# A nanobody against a halobacterial redoxin

The surface this nanobody covers, on a redoxin family protein from Halobacteria, is made of neighbouring loops, the start of a helix and the end of a strand. It is mostly nonpolar, with exposed backbone and an arginine at one side. All structures and binding effects described here are computed rather than measured, and they may be mistaken.

Target sequence: MNRRDALGVLAGAGITGLAGCLGSDTSGSNSDVTTTDTTEQSTESSDTGDLPLVVETLDAQGSSAGETHIPVEGTPTVLDLFATWCAPCVAQMESLRTLHEEFGADVAFVSVTNERLGGGLTMDDIRGWWTEHDGNWTVGHDPESSLMRAVRAGGLPYLVVFDADGEVTWTHRGLASEANLREAIEAVR

Starting nanobody, numbered sequentially along the chain: QVQLVESGGGSVQAGGSLRLSCVASGDTSSIKTMGWFRQAPGKEREGVAALYIEFDFTYYADSVKGRFTVSLDNAKNTVYLQMNSLKPEDTALYYCAATSDTEDIFSPGRGYNYWGQGTQVTVSA

In silico complex, binder last:
């Protein structure tokens, strides 16, 4: 049996679409802690793409239709990448809600799904999921998976914490504990 | 290195029950998530149930929710799949899988660290 199974619906395909960085100002922004962490698995590629990106936001509980930058300019940002079919993403919503209630005045929380509409999935299905799991912060939609590629997310859930200068300070693959996420947020506020 | 060995498959009439076992051996301390998959003839492998050990979180595919239960016996390094109210459409080769992370184990593009060889379940009308 061949383990190189279906590449799926794209969730993992975005690891290489990053734009190269300009090399001129390499010292400060160089792959410090967190950028280096994201390249730990492919030692050469530290390419974080063209962040910030603009992501469409949804009219949903706690969220208004429009656009947002990721990371949010001038503010620490918690980015949560999810999908409505993602079982552990449901579990992650509990800690995100708790921490948003605690830190949301000083830290931007943005959850983003890359799900494509159609094939039985509608925007109302996404809104329903969001409400069912007590989402109450900004939620966005990135059907081209640009954000997943920019942060090198290979699976879900995936969390990224940015400081106020827009640098990645922490990433986590898979379900993160509330304590670990809290610690990451405390480090940037 | 982890090895997974399934057992407990067999033939049963519709409405019956079976309990599958998956024994993990080797360096099992790194395992954080275990799951059950199945593949029916002519179909792609699909996720059935998962256990996210550290979070005491279980997940079931809609097609089996309420009928199947996953559980863990830490003393024996064994995960079980209790299958009740079996239907002919549950006929498949059932696989155990494990990974050292807590990403969604059912994602189509997800690579899993460890797989068992599979155990056949056949449900007759």

From the binder's CDR2, Tyr52 lies against the target's Pro88, Phe55 covers Leu175, Ala176 and Ser177, Phe57 meets Ala87 and Ala91, and Tyr59 touches Ala87. From CDR3, Thr102 hydrogen-bonds to the backbone of the target's Leu175, Glu103 forms a salt bridge with Arg173, Asp104 hydrogen-bonds to the backbone of Ala87 and Leu156, and Ser107 rests on Trp85. Each mutation is made in the binder, and each mutant is compared with its parent, the best design up to that point.

## The CDR2 aromatics and the target's Leu175 loop

The first mutant combines Phe55 to Tyr with Thr102 to Tyr, and its predicted affinity is far lower. Both original residues meet the target's Leu175, Phe55 with its ring and Thr102 through close packing and hydrogen bonds. The mutant has no reliable docked position, so its contacts cannot be read. Either added bulk or a misplaced hydroxyl could be responsible.

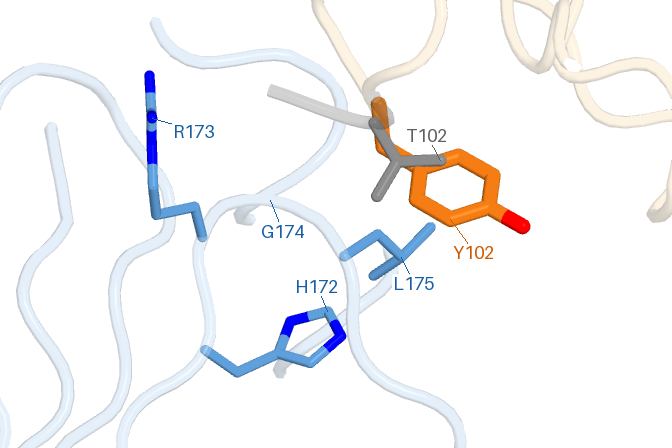
Thr102 to Tyr overlaid on the parent's pose near target residues His172 to Leu175, with the old side chain gray, the new one orange and the target blue. In every panel, a dashed line is a polar contact in that particular model; only those that persist from model to model count as bonds in the text.

Tyr59 to Ile scores about level with the parent, which is retained. Isoleucine still touches the target's Ala87, so a branched aliphatic group can stand in for the ring here. As the pose shifts, the binder's Phe57 gains the target's Pro88, but Asp104 loses its hydrogen bond to Ala87 and the binder's Arg110 approaches the like-charged Arg173. These changes may cancel.

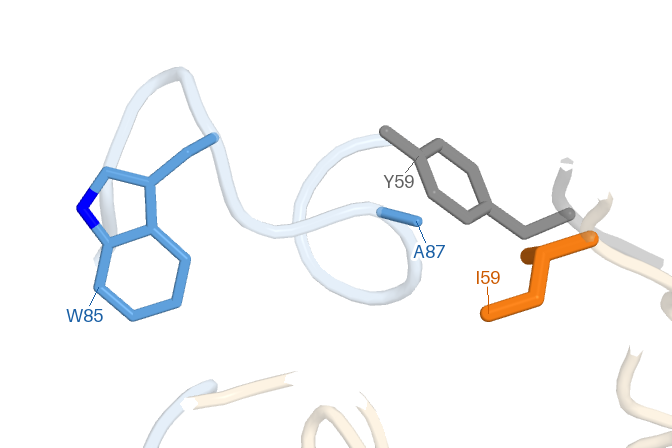
Tyr59 to Ile, with the target's Trp85 and Ala87.

Phe55 to Leu together with Gly109 to Asp is strongly disfavored by the calculation. No convincing complex emerges. Leucine offers less flat surface than phenylalanine to the target's Leu175 to Ser177 stretch. Gly109 has no steady target contact, but replacing a glycine can restrict a loop, so either mutation may contribute.

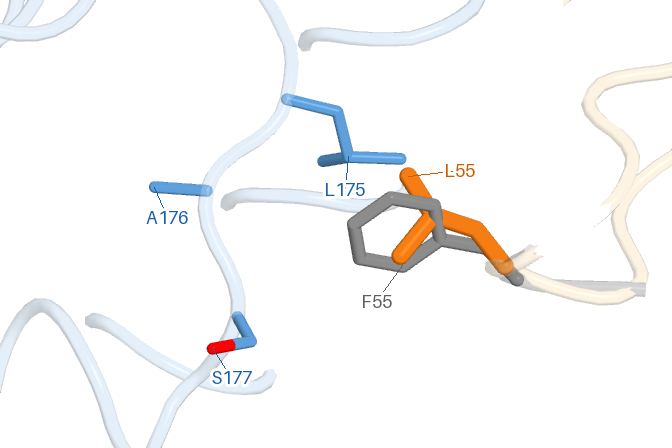
Phe55 to Leu superposed on the parent's pose, beside the target's Leu175, Ala176 and Ser177.

With Tyr52 to Ile and Gly111 to Ser, predicted affinity is higher, and this mutant becomes the parent. The binder adopts a different pose, in which Ile52 keeps the tyrosine's contact with the target's Pro88 and also reaches Leu175. A compact hydrophobic side chain plausibly suits these nonpolar neighbours. Position 111 makes no steady target contact before or after, though an effect on loop shape cannot be excluded.

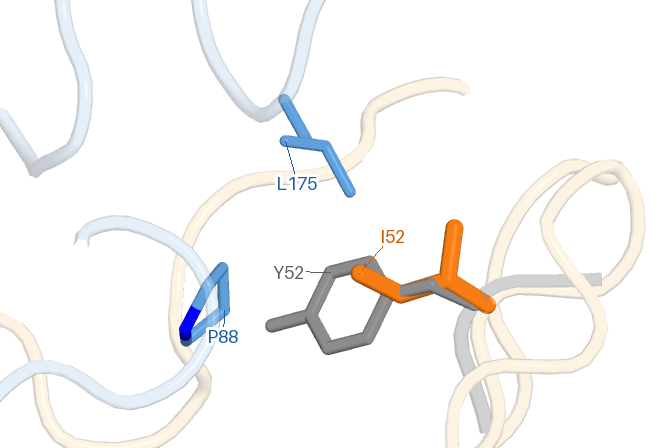
Tyr52 to Ile near the target's Pro88 and Leu175, with the old binder laid onto the new pose.

## Around the target's Arg173 and Ala87

Glu103 to Leu, paired with Phe106 to Ile, scores below the parent. In a shifted pose, leucine keeps the glutamate's contacts with the target's Gly155, Arg173 and Gly174 and adds Leu156, but the salt bridge to Arg173 is gone. Neither residue at 106 engages the target steadily. The lost charge pair is the likelier explanation, although the mutations are not separated.

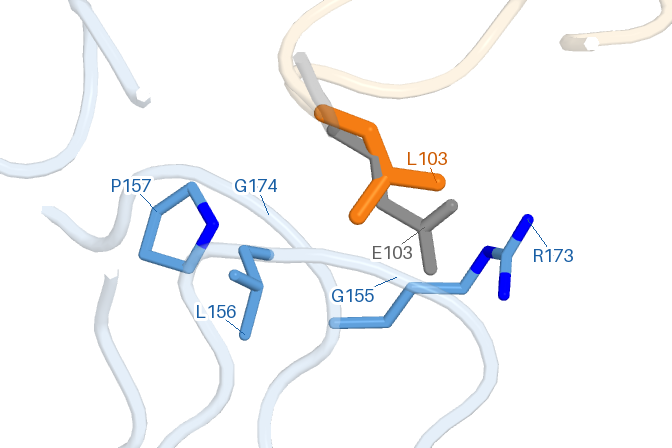
Glu103 to Leu among the target's Gly155, Leu156, Pro157, Arg173 and Gly174.

Tyr59 to Phe gives a much lower predicted affinity. In this parent the tyrosine lies against the target's Ala87 and Pro88, and removing just its hydroxyl leaves the binder without a dependable pose. The contacts do not explain this. Isoleucine also lacks a hydroxyl and was tolerated, albeit in the earlier parent.

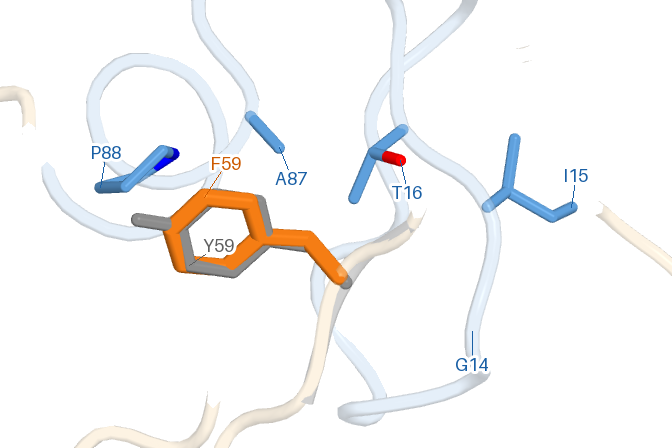
Tyr59 to Phe placed on the parent's pose, with the target's Ala87, Pro88 and Gly14 to Thr16.

The combination of Ser29 to Asp and Glu103 to Asp is favored by the calculation, and both are carried forward. In a new pose, Asp103 preserves the salt bridge to the target's Arg173 and the contact with Gly155, while trading Gly174 for Leu156. The shorter acid may hold the same charge pair with less flexibility. Position 29, in CDR1, has no steady target contact in either form, and its share is unknown.

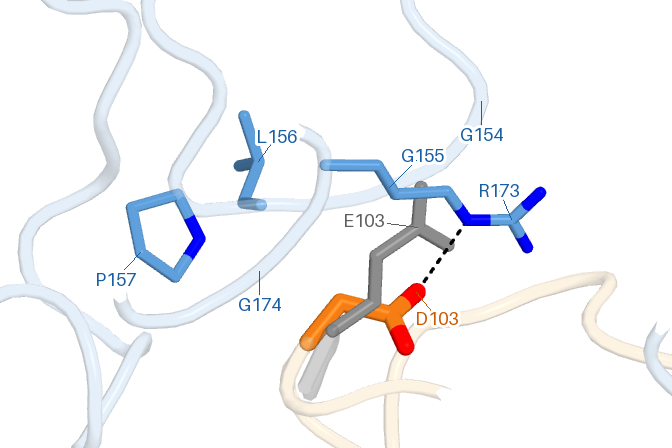
Glu103 to Asp, with the target's Gly154 to Pro157, Arg173 and Gly174.

Asp103 to His with Asn113 to Ser scores far below the new parent, and its placement on the target is uncertain. Histidine is bulkier and mostly neutral, so it cannot replace the aspartate's salt bridge to the target's Arg173. That would fit the leucine result, though Asn113, which has no steady target contact, changes too.

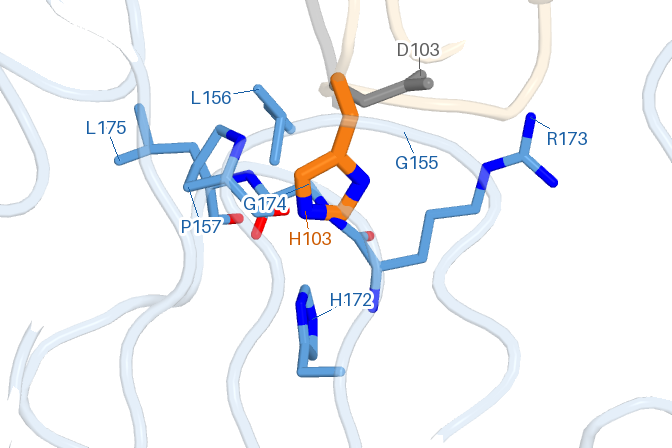
Asp103 to His overlaid on the parent's pose, between the target's Gly155 to Pro157 and His172 to Leu175.

## The nonpolar surface from the target's Trp85 to Ser177

Predicted affinity is far lower for Phe55 to Leu combined with Tyr59 to Asp. The parent's rings cover the target's Leu175 to Ser177 and Ala87 with Pro88, respectively, whereas the mutant finds no settled pose. Shrinking one hydrophobic group and putting a charge in place of the other could each be costly on this nonpolar surface.

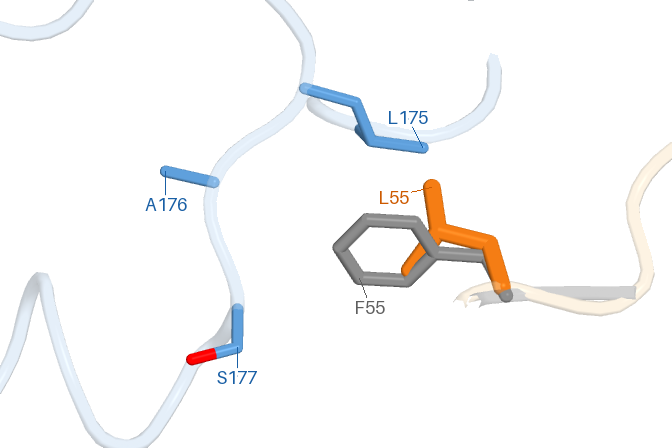
Phe55 to Leu set onto the parent's pose, next to the target's Leu175, Ala176 and Ser177.

The calculation heavily disfavors Ser107 to Met together with Tyr114 to Thr. Ser107 only grazes the target's Trp85 and Leu156, and Tyr114 has no steady contact. Methionine might be expected to extend the packing, yet no trustworthy complex forms. It may not fit, or Tyr114 may support CDR3 from within the binder; the contacts cannot decide.

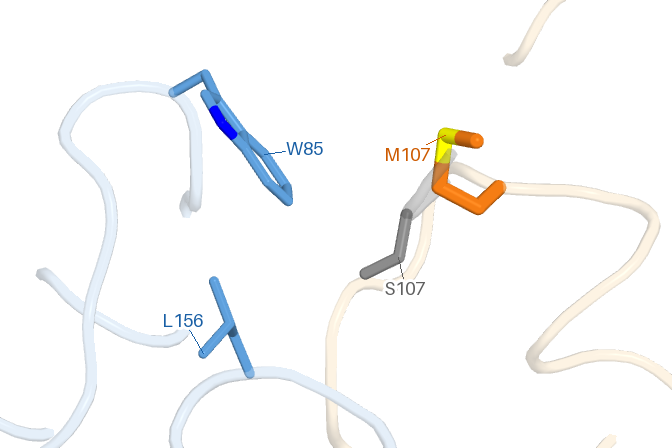
Ser107 to Met superposed on the parent's pose, with the target's Trp85 and Leu156.

Phe55 to Tyr, now on its own, scores far below the parent. Adding a hydroxyl to the ring that covers the target's Leu175, Ala176 and Ser177 is enough to lose a well-defined pose. Perhaps that group lacks room or a hydrogen-bonding partner. This mutation could also account for the first mutant's result without any help from position 102.

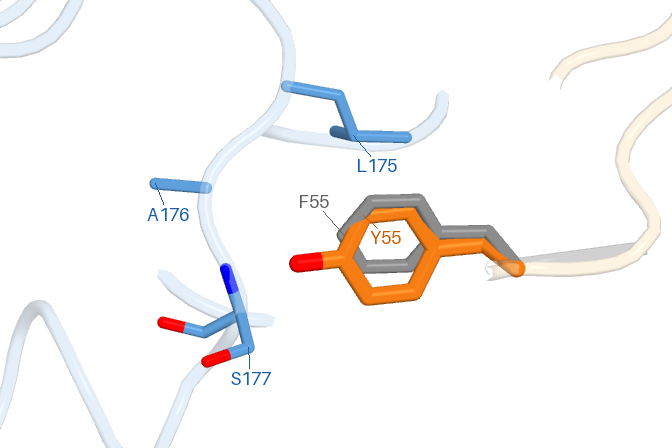
Phe55 to Tyr laid onto the parent's pose, against the target's Leu175, Ala176 and Ser177.

For Tyr59 to Arg plus Thr102 to Tyr, predicted affinity is again much lower, with no credible binding mode. Arginine brings a flexible, charged group to the target's Ala87 and Pro88. Tyrosine puts a large ring where threonine nestles against the target's Gly174 and Leu175, and might push the bonded backbones apart.

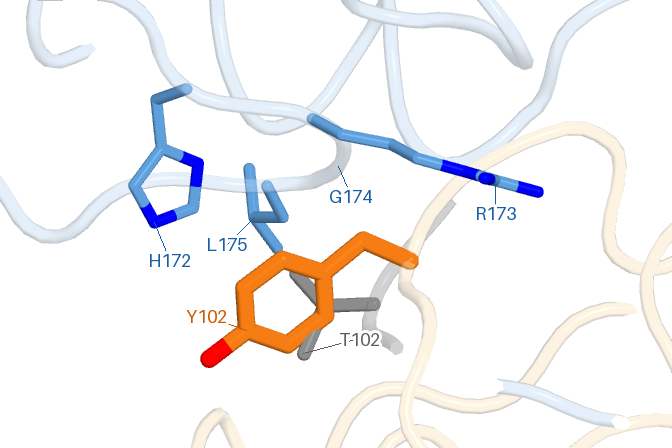
Thr102 to Tyr placed on the parent's pose, near the target's His172 to Leu175.

Phe57 to Ile with Tyr59 to Asp is also sharply disfavored by the calculation. The parent's rings jointly cover the target's Ala87 and Pro88, with Phe57 extending to Ala91. The mutant cannot be placed with any certainty, plausibly because this helix loses its hydrophobic cover. Since Tyr59 to Asp appeared in another low-scoring mutant, little can be concluded about Ile57 itself.

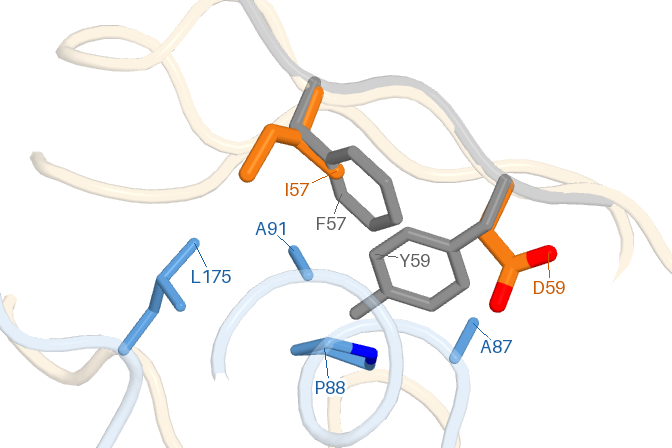
Phe57 to Ile and Tyr59 to Asp overlaid on the parent's pose, with the target's Ala87, Pro88, Ala91 and Leu175.

## CDR3 along the target's exposed backbone and Arg173

A mutant carrying Phe55 to Met and Asp103 to Arg scores far below the parent and docks ambiguously. Methionine replaces the flat ring over the target's Leu175 loop with a flexible chain. Arginine turns the salt bridge with the target's Arg173 into a likely repulsion. Either could suffice.

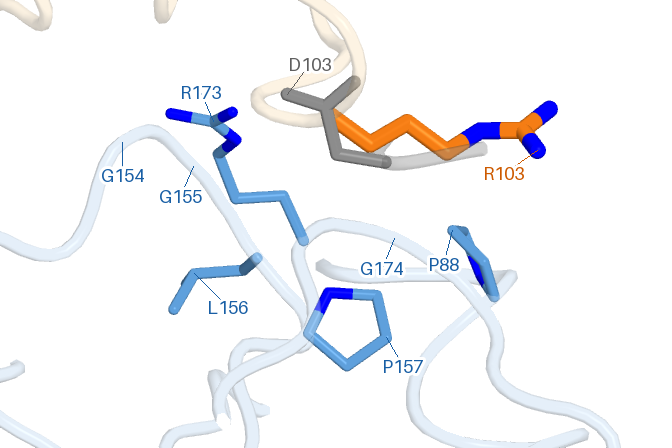
Asp103 to Arg, with the target's Pro88, Gly154 to Pro157, Arg173 and Gly174.

Asp103 to Glu alongside Ser107 to Pro has a far lower predicted affinity, and no firm pose. Glutamate paired with the target's Arg173 in earlier parents, so suspicion falls more on the proline, which constrains the backbone beside the target's Trp85. The longer acid may also suit the present pose less well.

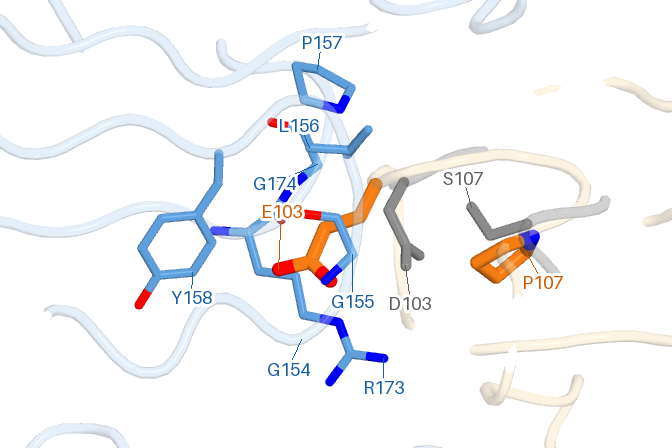
Asp103 to Glu and Ser107 to Pro superposed on the parent's pose, with the target's Gly154 to Tyr158, Arg173 and Gly174.

Thr102 to Trp combined with Asp104 to Met is strongly disfavored by the calculation. In the parent, these residues hydrogen-bond to the target's backbone at Leu175, Ala87 and Leu156, and Asp104 also lies against Trp85 and Pro88. The mutant yields no reliable arrangement. Tryptophan is probably too large, and methionine cannot mimic a carboxylate's hydrogen bonding.

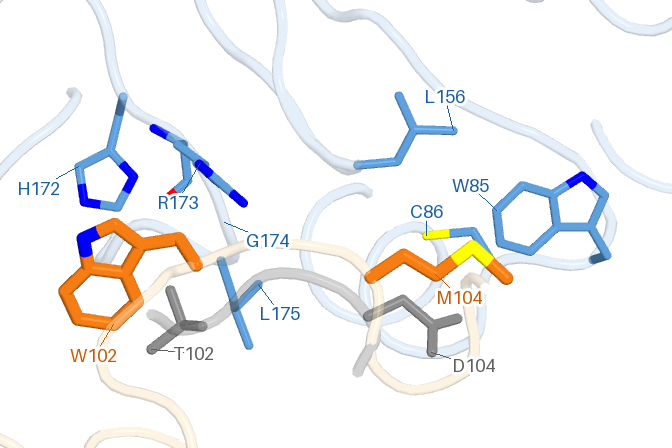
Thr102 to Trp and Asp104 to Met laid onto the parent's pose, with the target's Trp85, Cys86, Leu156 and His172 to Leu175.

Tyr112 to Asp scores above the parent and replaces it. The tyrosine lay against the target's Arg173 and hydrogen-bonded to it, whereas aspartate forms a salt bridge. The pose shifts, and the binder's Asp101 gains a salt bridge to the same arginine. This single mutation suggests that Arg173 is better served by a cluster of carboxylates than by an aromatic neighbour.

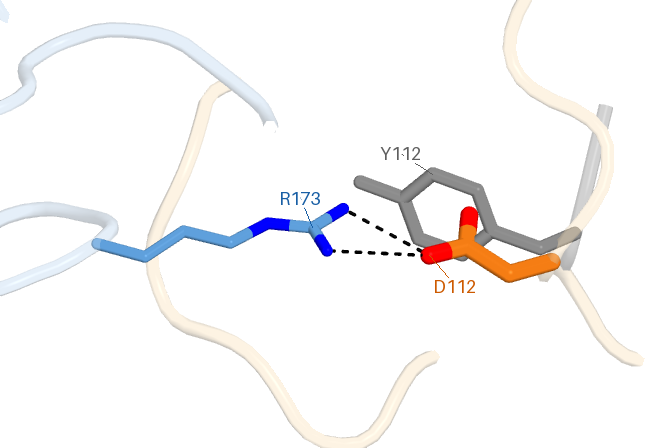
Tyr112 to Asp beside the target's Arg173, with the old binder laid onto the new pose.

With Phe55 to Ser and Thr102 to Leu, predicted affinity is far lower and the pose is unresolved, so the parent stays. Serine removes most of the surface covering the target's Leu175 to Ser177. Leucine is larger than threonine and lacks its hydroxyl, which may disturb the fit against the target's Gly174 and Leu175.

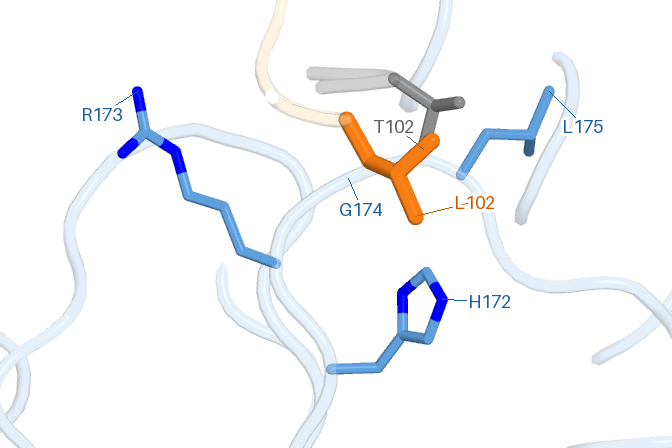
Thr102 to Leu overlaid on the parent's pose, near the target's His172 to Leu175.

## The assembled interface

The best design carries Ser29 to Asp, Tyr52 to Ile, Glu103 to Asp, Gly111 to Ser and Tyr112 to Asp. It scores far above the starting nanobody, and its interface is modelled with confidence.

Final sequence: QVQLVESGGGSVQAGGSLRLSCVASGDTDSIKTMGWFRQAPGKEREGVAALIIEFDFTYYADSVKGRFTVSLDNAKNTVYLQMNSLKPEDTALYYCAATSDTDDIFSPGRSDNYWGQGTQVTVSA

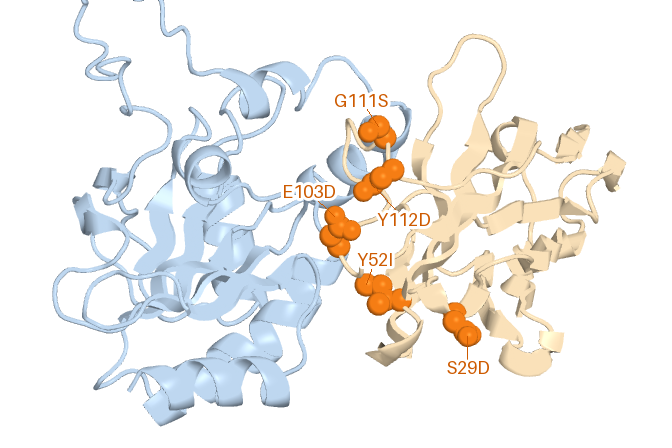
The final complex, with the target pale blue, the binder pale orange and side chains that differ from the start as orange spheres.

The predictions favor hydrophobic cover from CDR2: Phe55 over the target's Leu175 to Ser177, Ile52 against Pro88, and Phe57 and Tyr59 over the helix beginning at Ala87. Phe55 appears especially exacting, since even tyrosine is disfavored. At 59, isoleucine was tolerated in the starting design, but phenylalanine and the mutants carrying a charge there score poorly.

In CDR3, the predictions favor keeping Thr102 and Asp104 against the target's backbone and Ser107 beside Trp85, although these were only changed in pairs with other mutations. Bulky residues at 102 and neutral or positive ones at 103 are best avoided on the same qualified evidence. Above all, the calculation favors negative charge around the target's Arg173, supplied here by the binder's Asp101, Asp103 and Asp112.